Substitutions in a minibinder against ferredoxin from Emticicia

Target sequence: MIPQKYQACIDACADCIVACKDASTEDLKEDDIEMMARSIKLDHDCAAVCILAMQSMASDSELVKQICKLCVEVCTICAEECDKYDYMEQCKICSEACRKCAIECAKM

Starting binder sequence: NNLTDSEVVSLLVQLAQIAVSLANDPTVDPDEAEAILKGFKAIAESFVKQGRPPNAASALIELLEEVRKIMKRRKEAMQ

Here is the predicted structure of the unmutated complex.
């Protein structure tokens, strides 16, 4: 059973994972994939750390605080990169989800 | 040696995943885990010194230290 105190952060991490994977998938379809390379890598990293954070919260791990602290930093870096391409809907959505996730992770 | 900033972030996340995996596996030898975690900390400290990105690298260092405390408790429990 997931502790209620984590539910908002878990929901934000889940939304961030989906948004990051959607963004990386759509970015790979761009003609200038070299332009998008940093964003694609950061999307994958952000999704990976959000998964790690969700897993730690689901198990009420004693590492939740430290994992969420790393998640805040990675999501912030990812959001800043996505902002460069906010004229692309998937990047705008990804940036918003990453920033919300960072806010919720910072509460843990 | 000329890792891009995104490659550094990827490395930091991967080290975090491995460290958490060590913490979650009760069969891991605490002495072997300690040696691995010291190596990870040295890598993260190098990125803090370079400022790349220092907040993420510092967060990883904090995580690694908490995992090392877990390993120390396991070793003491085995005595």
């Amino acid at each position: 059973m997931i502790p209620q105190k984590y539910q908002a952060c878990i929901d934000a991490c889940a939304d961030c994972i989906v948004a990051c994977k959607d963004a990386s998938t759509e970015d790979l379809k761009e003609d200038d994939i070299e332009m998008m390379a940093r964003s694609i890598k950061l999307d994958h990293d952000c999704a990976a750390v959000c998964i790690l954070a969700m897993q730690s919260m689901a198990s009420d791990s004693e590492l939740v605080k430290q994992i969420c602290k790393l998640c805040v930093e990675v999501c912030t870096i990812c959001a800043e990169e996505c902002d460069k391409y906010d004229y692309m809907e998937q990047c705008k959505i990804c940036s918003e989800a990453c920033r919300k996730c960072a806010i919720e992770c910072a509460k843990m | 040696n000329n890792l891009t900033d995104s490659e550094v972030v990827s490395l930091l996340v991967q080290l975090a995943q491995i460290a958490v995996s060590l913490a979650n596996d009760p069969t891991v030898d605490p002495d072997e885990a300690e040696a691995i975690l010291k190596g990870f900390k040295a890598i993260a400290e190098s990125f803090v010194k370079q400022g790349r990105p220092p907040n993420a690298a510092s967060a990883l260092i904090e995580l690694l230290e908490e995992v090392r405390k877990i390993m120390k408790r396991r070793k003491e429990a085995m005595q």

All structures and effects on binding described here are predicted by computation, and none has been measured.

Step 1. With V67W in its third helix, the binder is predicted to bind far worse than the starting design. Binder V67 packs against target L63, whereas the tryptophan only grazes that leucine, and a new contact between binder E66 and the same leucine does not make up for the change. The site probably suits a compact hydrophobic side chain and cannot seat a broad, rigid indole ring. The starting design remains the parent, the best design so far, on which the next step is made.

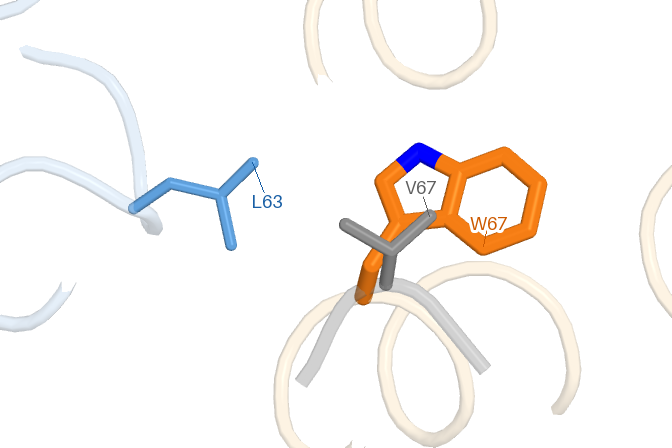
Binder substitution V67W beside target L63, with the old side chain in gray, the new one in orange and the target in blue. Only one of the repeated predictions is pictured each time, with dashes for its possible hydrogen bonds; some don't hold up in repeat predictions, and the text doesn't count them.

Step 2. N55K, also in helix 3, leaves predicted binding about the same. Both asparagine and lysine rest against target E73. Although lysine brings a positive charge to an acidic neighbor, no salt bridge appears in the model, which may be why it offers no advantage. The parent keeps N55.

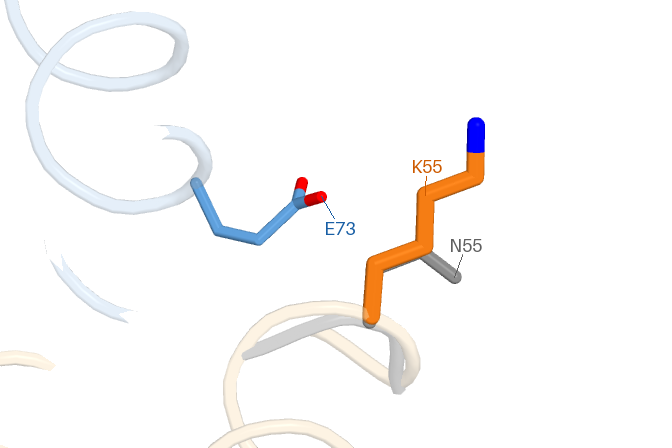
Binder substitution N55K with target E73.

Step 3. The R73N variant is predicted to bind worse. Binder R73, late in helix 3, forms a salt bridge with E62 in a loop of the target, while asparagine makes no lasting contact with the target. It is both shorter and uncharged, so the loss of the ion pair is the likely cause. R73 is retained.

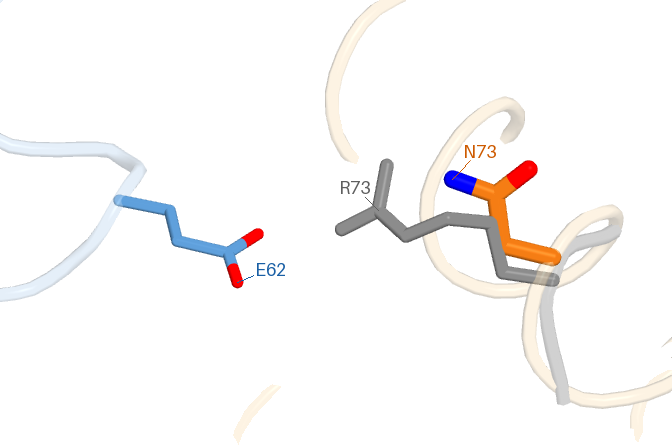
Binder substitution R73N with target E62.

Step 4. S6H, in helix 1, is predicted to bind about as well as the parent. Binder S6 lies against target K41 and L42, and the larger histidine keeps these contacts while extending to target R38. At the same time, the salt bridge between binder E7 and target K41 disappears. The added packing and the lost ion pair may offset each other, and the substitution is not carried forward.

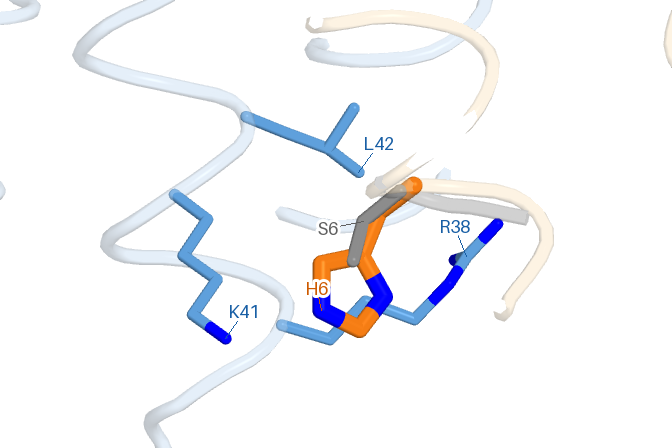
Binder substitution S6H with target R38, K41 and L42.

Step 5. When R73Q is introduced, the binder is predicted to bind worse. Glutamine is longer than asparagine by a methylene group, yet it too gives up the salt bridge to target E62 without finding another partner. Together with step 3, this suggests that a neutral polar group is not enough here and that the charge of arginine, its reach or both are needed. The parent is unchanged.

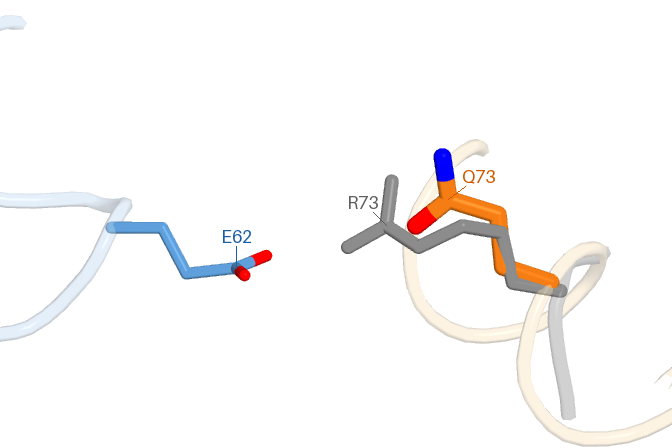
Binder substitution R73Q with target E62.

Step 6. N55R, E65D and E66A are made together in helix 3, and the variant is predicted to bind better. Binder R55 packs against target E73 as the asparagine did, A66 preserves the contact that E66 made with target Q66, and position 65 has no consistent target contact with either acid. Because the partners are the same, the contacts alone do not explain the gain. The combination adds a positive charge and removes a negative one, which could suit a surface bearing target E73 and E62, but no single substitution can be credited. All three enter the new parent.

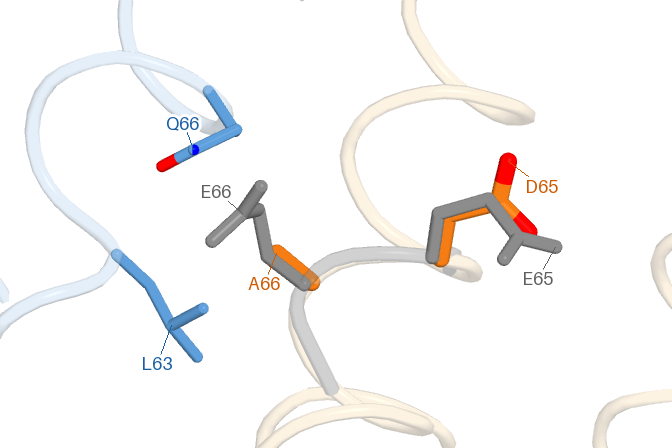
Binder substitutions E66A and E65D with target L63 and Q66.

Step 7. The combination of L22M, R55N and R74K is predicted to bind worse than the new parent. Position 55 returns to asparagine and still lies against target E73. Position 22 in helix 1 and position 74 in helix 3 stay out of regular contact with the target before and after. The result is consistent with a preference for arginine near target E73, but either of the other substitutions could be responsible, conservative as they seem. None is kept.

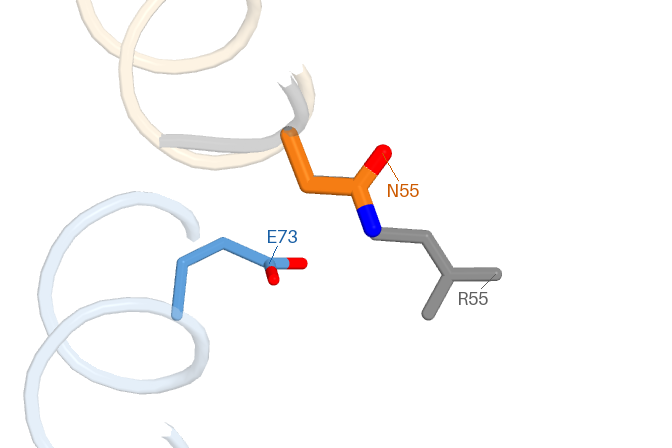
Binder substitution R55N with target E73.

Step 8. R68L, in helix 3, gives a binder that is predicted to bind better. Neither the arginine nor the leucine makes a persistent contact with the target, so the interface offers no direct explanation. Leucine may improve packing within the binder next to V67, although this is conjecture. Since the substitution removes a positive charge, it also argues against a simple rule that a more positive binder is always favored. L68 is carried forward.

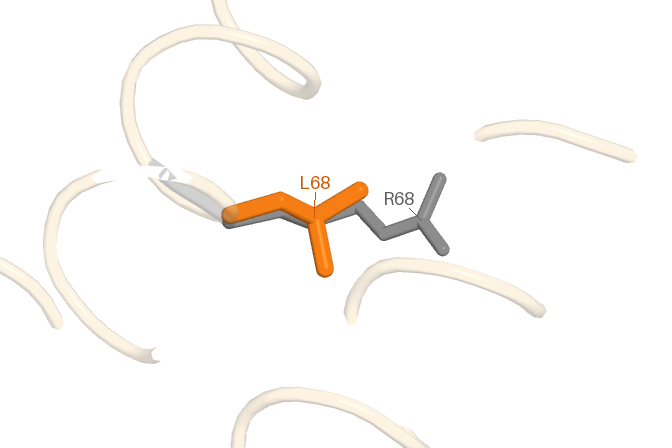
Binder substitution R68L, with no target residue near enough to be drawn.

Step 9. Carrying S6I, A59V and A66Y together, the binder is predicted to bind far worse. In helix 1, I6 packs against target R38 and K41, where this parent's serine only brushes those residues and target D45. In helix 3, V59 meets target K69 and L70 just as alanine did, and Y66 spreads across target E62, L63 and Q66, forming a hydrogen bond with the glutamate. Meanwhile, binder E62 stops packing against target K69, and binder L63 loses target I67. The larger side chains may hold helix 3 out of its close fit, so that new contacts come at the expense of established ones. The damage cannot be assigned to any one substitution, and all three are dropped.

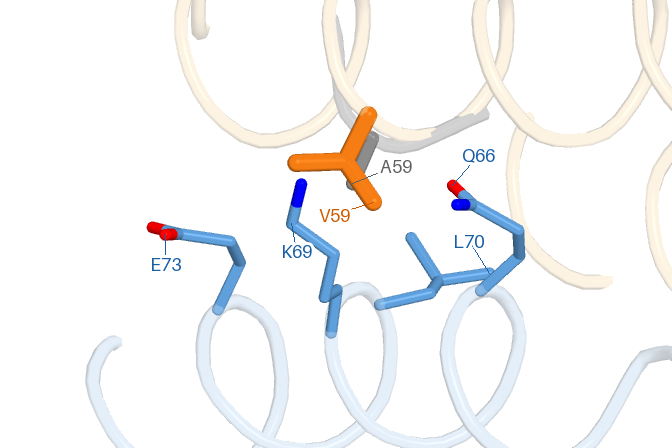
Binder substitution A59V with target Q66, K69, L70 and E73.

Step 10. R74M is predicted to bind worse than the parent. This helix 3 position has no stable contact with the target as either arginine or methionine, so any effect is presumably indirect. Arginine might support the end of the helix or add to the positive charge around binder R73. Lysine at this position was part of the weaker prediction in step 7, so charge alone may not suffice, though it was not tested by itself. R74 stays.

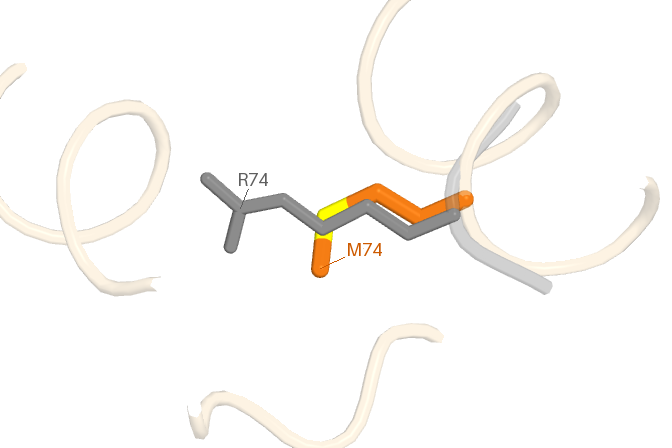
Binder substitution R74M, shown without target residues because none lies close enough.

Step 11. With Q14R in helix 1, the binder is predicted to bind better. Neither side chain engages the target consistently, and the contacts do not account for the improvement. Position 14 is one helical turn from binder S10, which hydrogen bonds to target D45, so a longer-range attraction between arginine and that acidic region is one possibility. The variant becomes the parent.

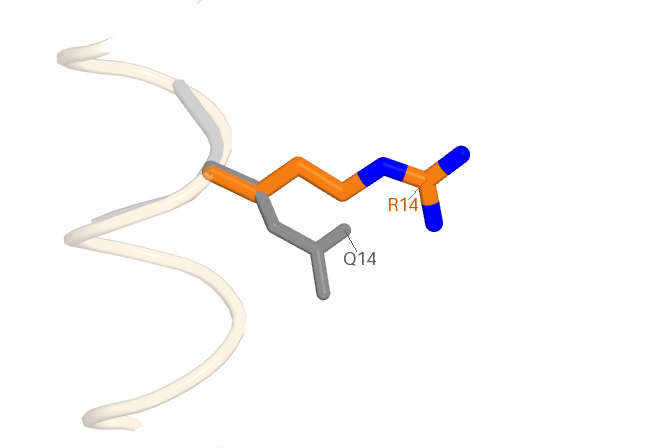
Binder substitution Q14R, with no target residue within drawing range.

Step 12. A16G makes little difference to predicted binding. Binder A16, in helix 1, has only glancing contact with target L52 and L70, and glycine retains just the light touch on L52. The methyl group seems to contribute little to the interface, and the flexibility that glycine brings to a helix carries no evident cost here. The parent keeps A16.

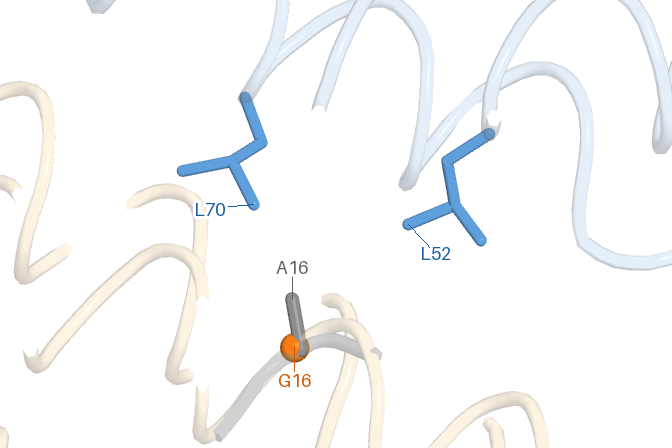
Binder substitution A16G with target L52 and L70.

Step 13. V8I, A16G and I18T, all in helix 1, together leave the binder predicted to bind about as well as the parent. G16 again loses the marginal contact with target L70 while still skimming L52. Positions 8 and 18 have no sustained contact with the target in either design. As A16G is neutral alone, the simplest reading is that the slightly larger residue at 8 and the more polar one at 18 are also tolerated, though opposing effects cannot be excluded. The set is not adopted.

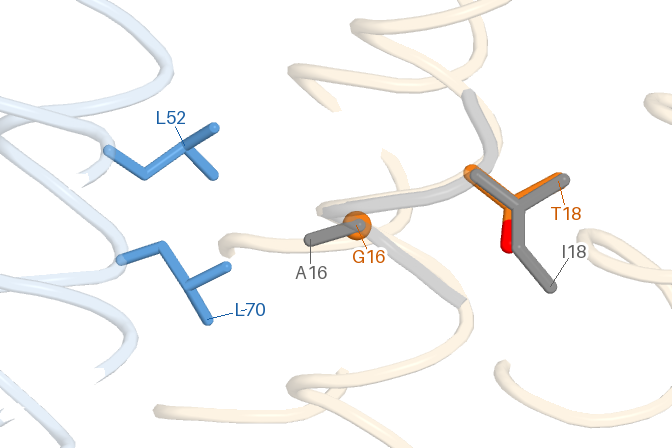
Binder substitutions A16G and I18T with target L52 and L70.

Step 14. The L63Q variant is predicted to bind far worse. In the parent, binder L63 sits in the middle of helix 3 and packs against target L63, Q66 and I67. With glutamine, the complex cannot be modelled reliably, so no new contacts can be described. Glutamine is close to leucine in size, which points to polarity as the problem: an amide pressed against leucine and isoleucine would give up hydrogen bonds to water with little in return. The leucine appears to be a hydrophobic anchor and is retained.

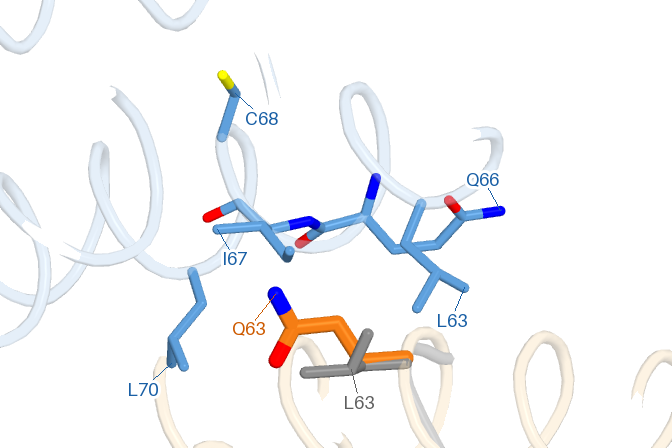
Binder substitution L63Q, laid onto the parent's pose, with target L63, Q66, I67, C68 and L70.

Step 15. Predicted binding is essentially unchanged by S58G. The position lies in helix 3 next to binder A59, which packs on the target, but neither serine nor glycine here makes a regular contact of its own. The hydroxyl group therefore seems dispensable for the interface. With no gain to carry forward, S58 remains.

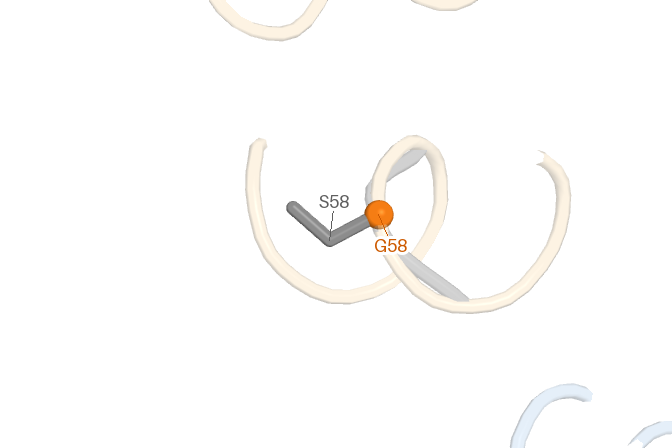
Binder substitution S58G, with no target residue close enough to appear.

Step 16. I36K, in helix 2, is predicted to bind neither better nor worse. The position has no lasting target contact with either residue, and the interface is formed mainly by helices 1 and 3. That probably explains why even an exchange of a branched hydrophobic side chain for a charged one has so little effect. The parent keeps I36.

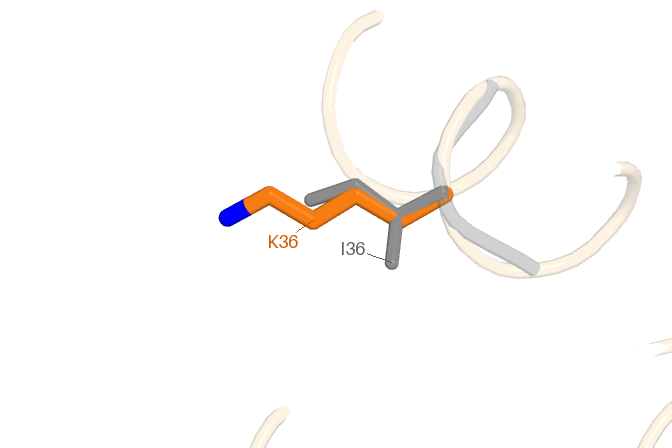
Binder substitution I36K, too far from the target for any of its residues to be drawn.

Step 17. After I70V, the binder is predicted to bind much as before. Binder I70, in helix 3, packs against target E62 and L63, while valine, shorter by one carbon, loses the leucine and only just reaches the glutamate. The full extent of this packing is apparently not essential, perhaps because binder L63 and V67 also cover target L63. The substitution is not taken up.

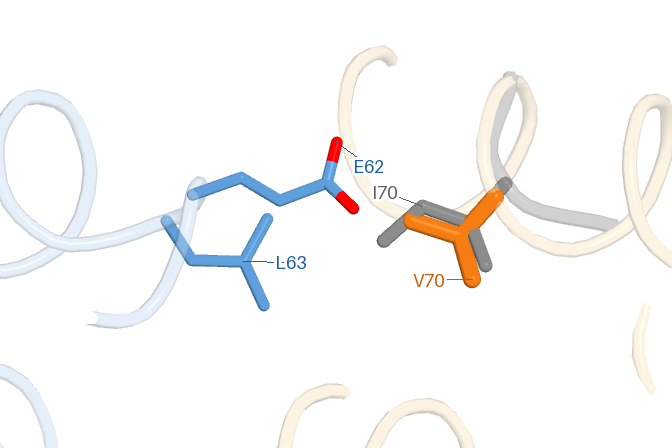
Binder substitution I70V with target E62 and L63.

Step 18. Q50A has no appreciable effect on predicted binding. Neither glutamine nor alanine at this helix 2 position holds a contact with the target, so removing the amide takes away no evident interaction. As in step 16, the helix appears tolerant at the site tested. The parent is left as it is.

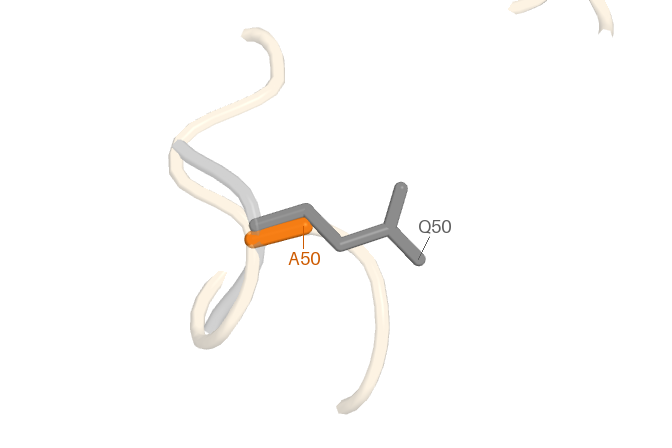
Binder substitution Q50A, with no target residue near enough to be shown.

Step 19. With I70W, the binder is predicted to bind far worse. Tryptophan still packs against target L63 but loses the contact that isoleucine made with target E62, and farther along helix 3, binder E62 no longer packs against target K69. This more distant loss suggests that the large ring shifts the helix on the target. Read with step 17, position 70 tolerates a small reduction in size much better than a large increase, and the result recalls tryptophan one turn away in step 1. I70 is retained.

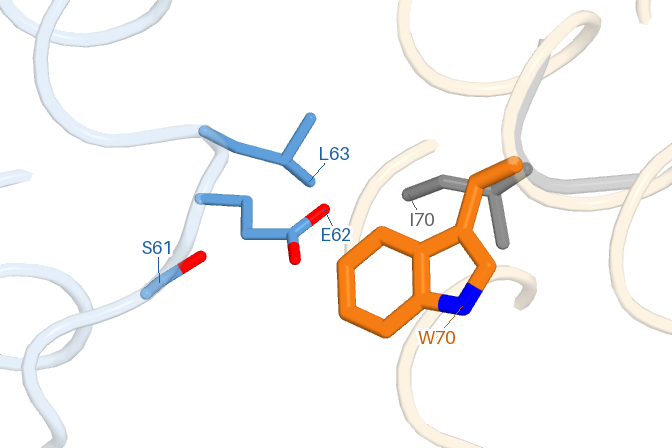
Binder substitution I70W with target S61, E62 and L63.

The best design overall is the parent established in step 11, which carries Q14R, N55R, E65D, E66A and R68L. It is predicted to bind far better than the starting design, and its interface is modelled with confidence. In this model, binder R55 forms a salt bridge with target E73 in addition to packing against it, an interaction that was not apparent when the arginine was introduced.

Final binder sequence: NNLTDSEVVSLLVRLAQIAVSLANDPTVDPDEAEAILKGFKAIAESFVKQGRPPRAASALIELLDAVLKIMKRRKEAMQ

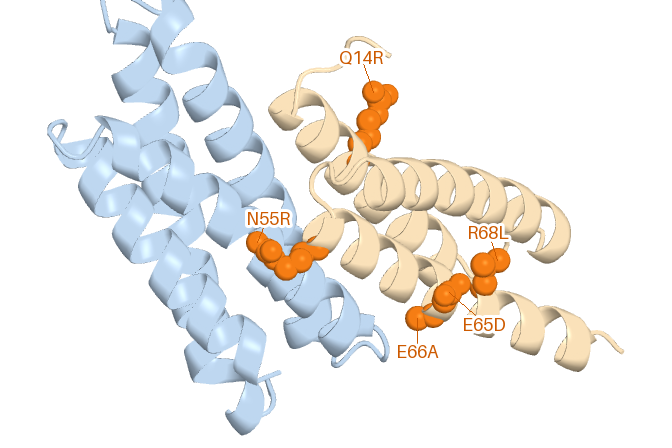
The final complex, with the target in pale blue, the binder in pale orange and the side chains that differ from the start as orange spheres.

Against this target, the predictions favor a closely fitted aliphatic face on binder helix 3. Its clearest requirement is a hydrophobic residue at position 63, where leucine meets target L63, Q66 and I67. Beside it, valine at 67 and isoleucine or valine at 70 suit the region around target L63 and E62. The best design has alanine at 59, against target K69 and L70, and at 66, against target Q66, although neither position was varied alone.

Complementary charges surround this face. Arginine at binder position 73 is preferred over neutral amides opposite target E62. Binder R55 pairs with target E73, with the caveats that its benefit was never isolated and that lysine there was neutral. Binder E62 pairs with target K69, and binder E7 with target K41. Elsewhere, binder S10 hydrogen bonds to target D45, V9 packs against target L42, D45 and V74, V13 against target V74, V20 against target L52 and I67, and the loop residue P53 against target I77. The roles of binder E7, V9, S10, V13, V20, P53 and E62 rest on the modelled structure alone, since none was substituted.

The predictions also favor R14, L68 and R74 on the binder, for reasons that direct contacts do not reveal. They disfavor glutamine at binder position 63, loss of the salt bridge at 73, tryptophan at 67 or 70, and the combined enlargement of positions 6, 59 and 66. On this surface, preserving the fit of helix 3 appears to matter more than adding contacts with larger side chains.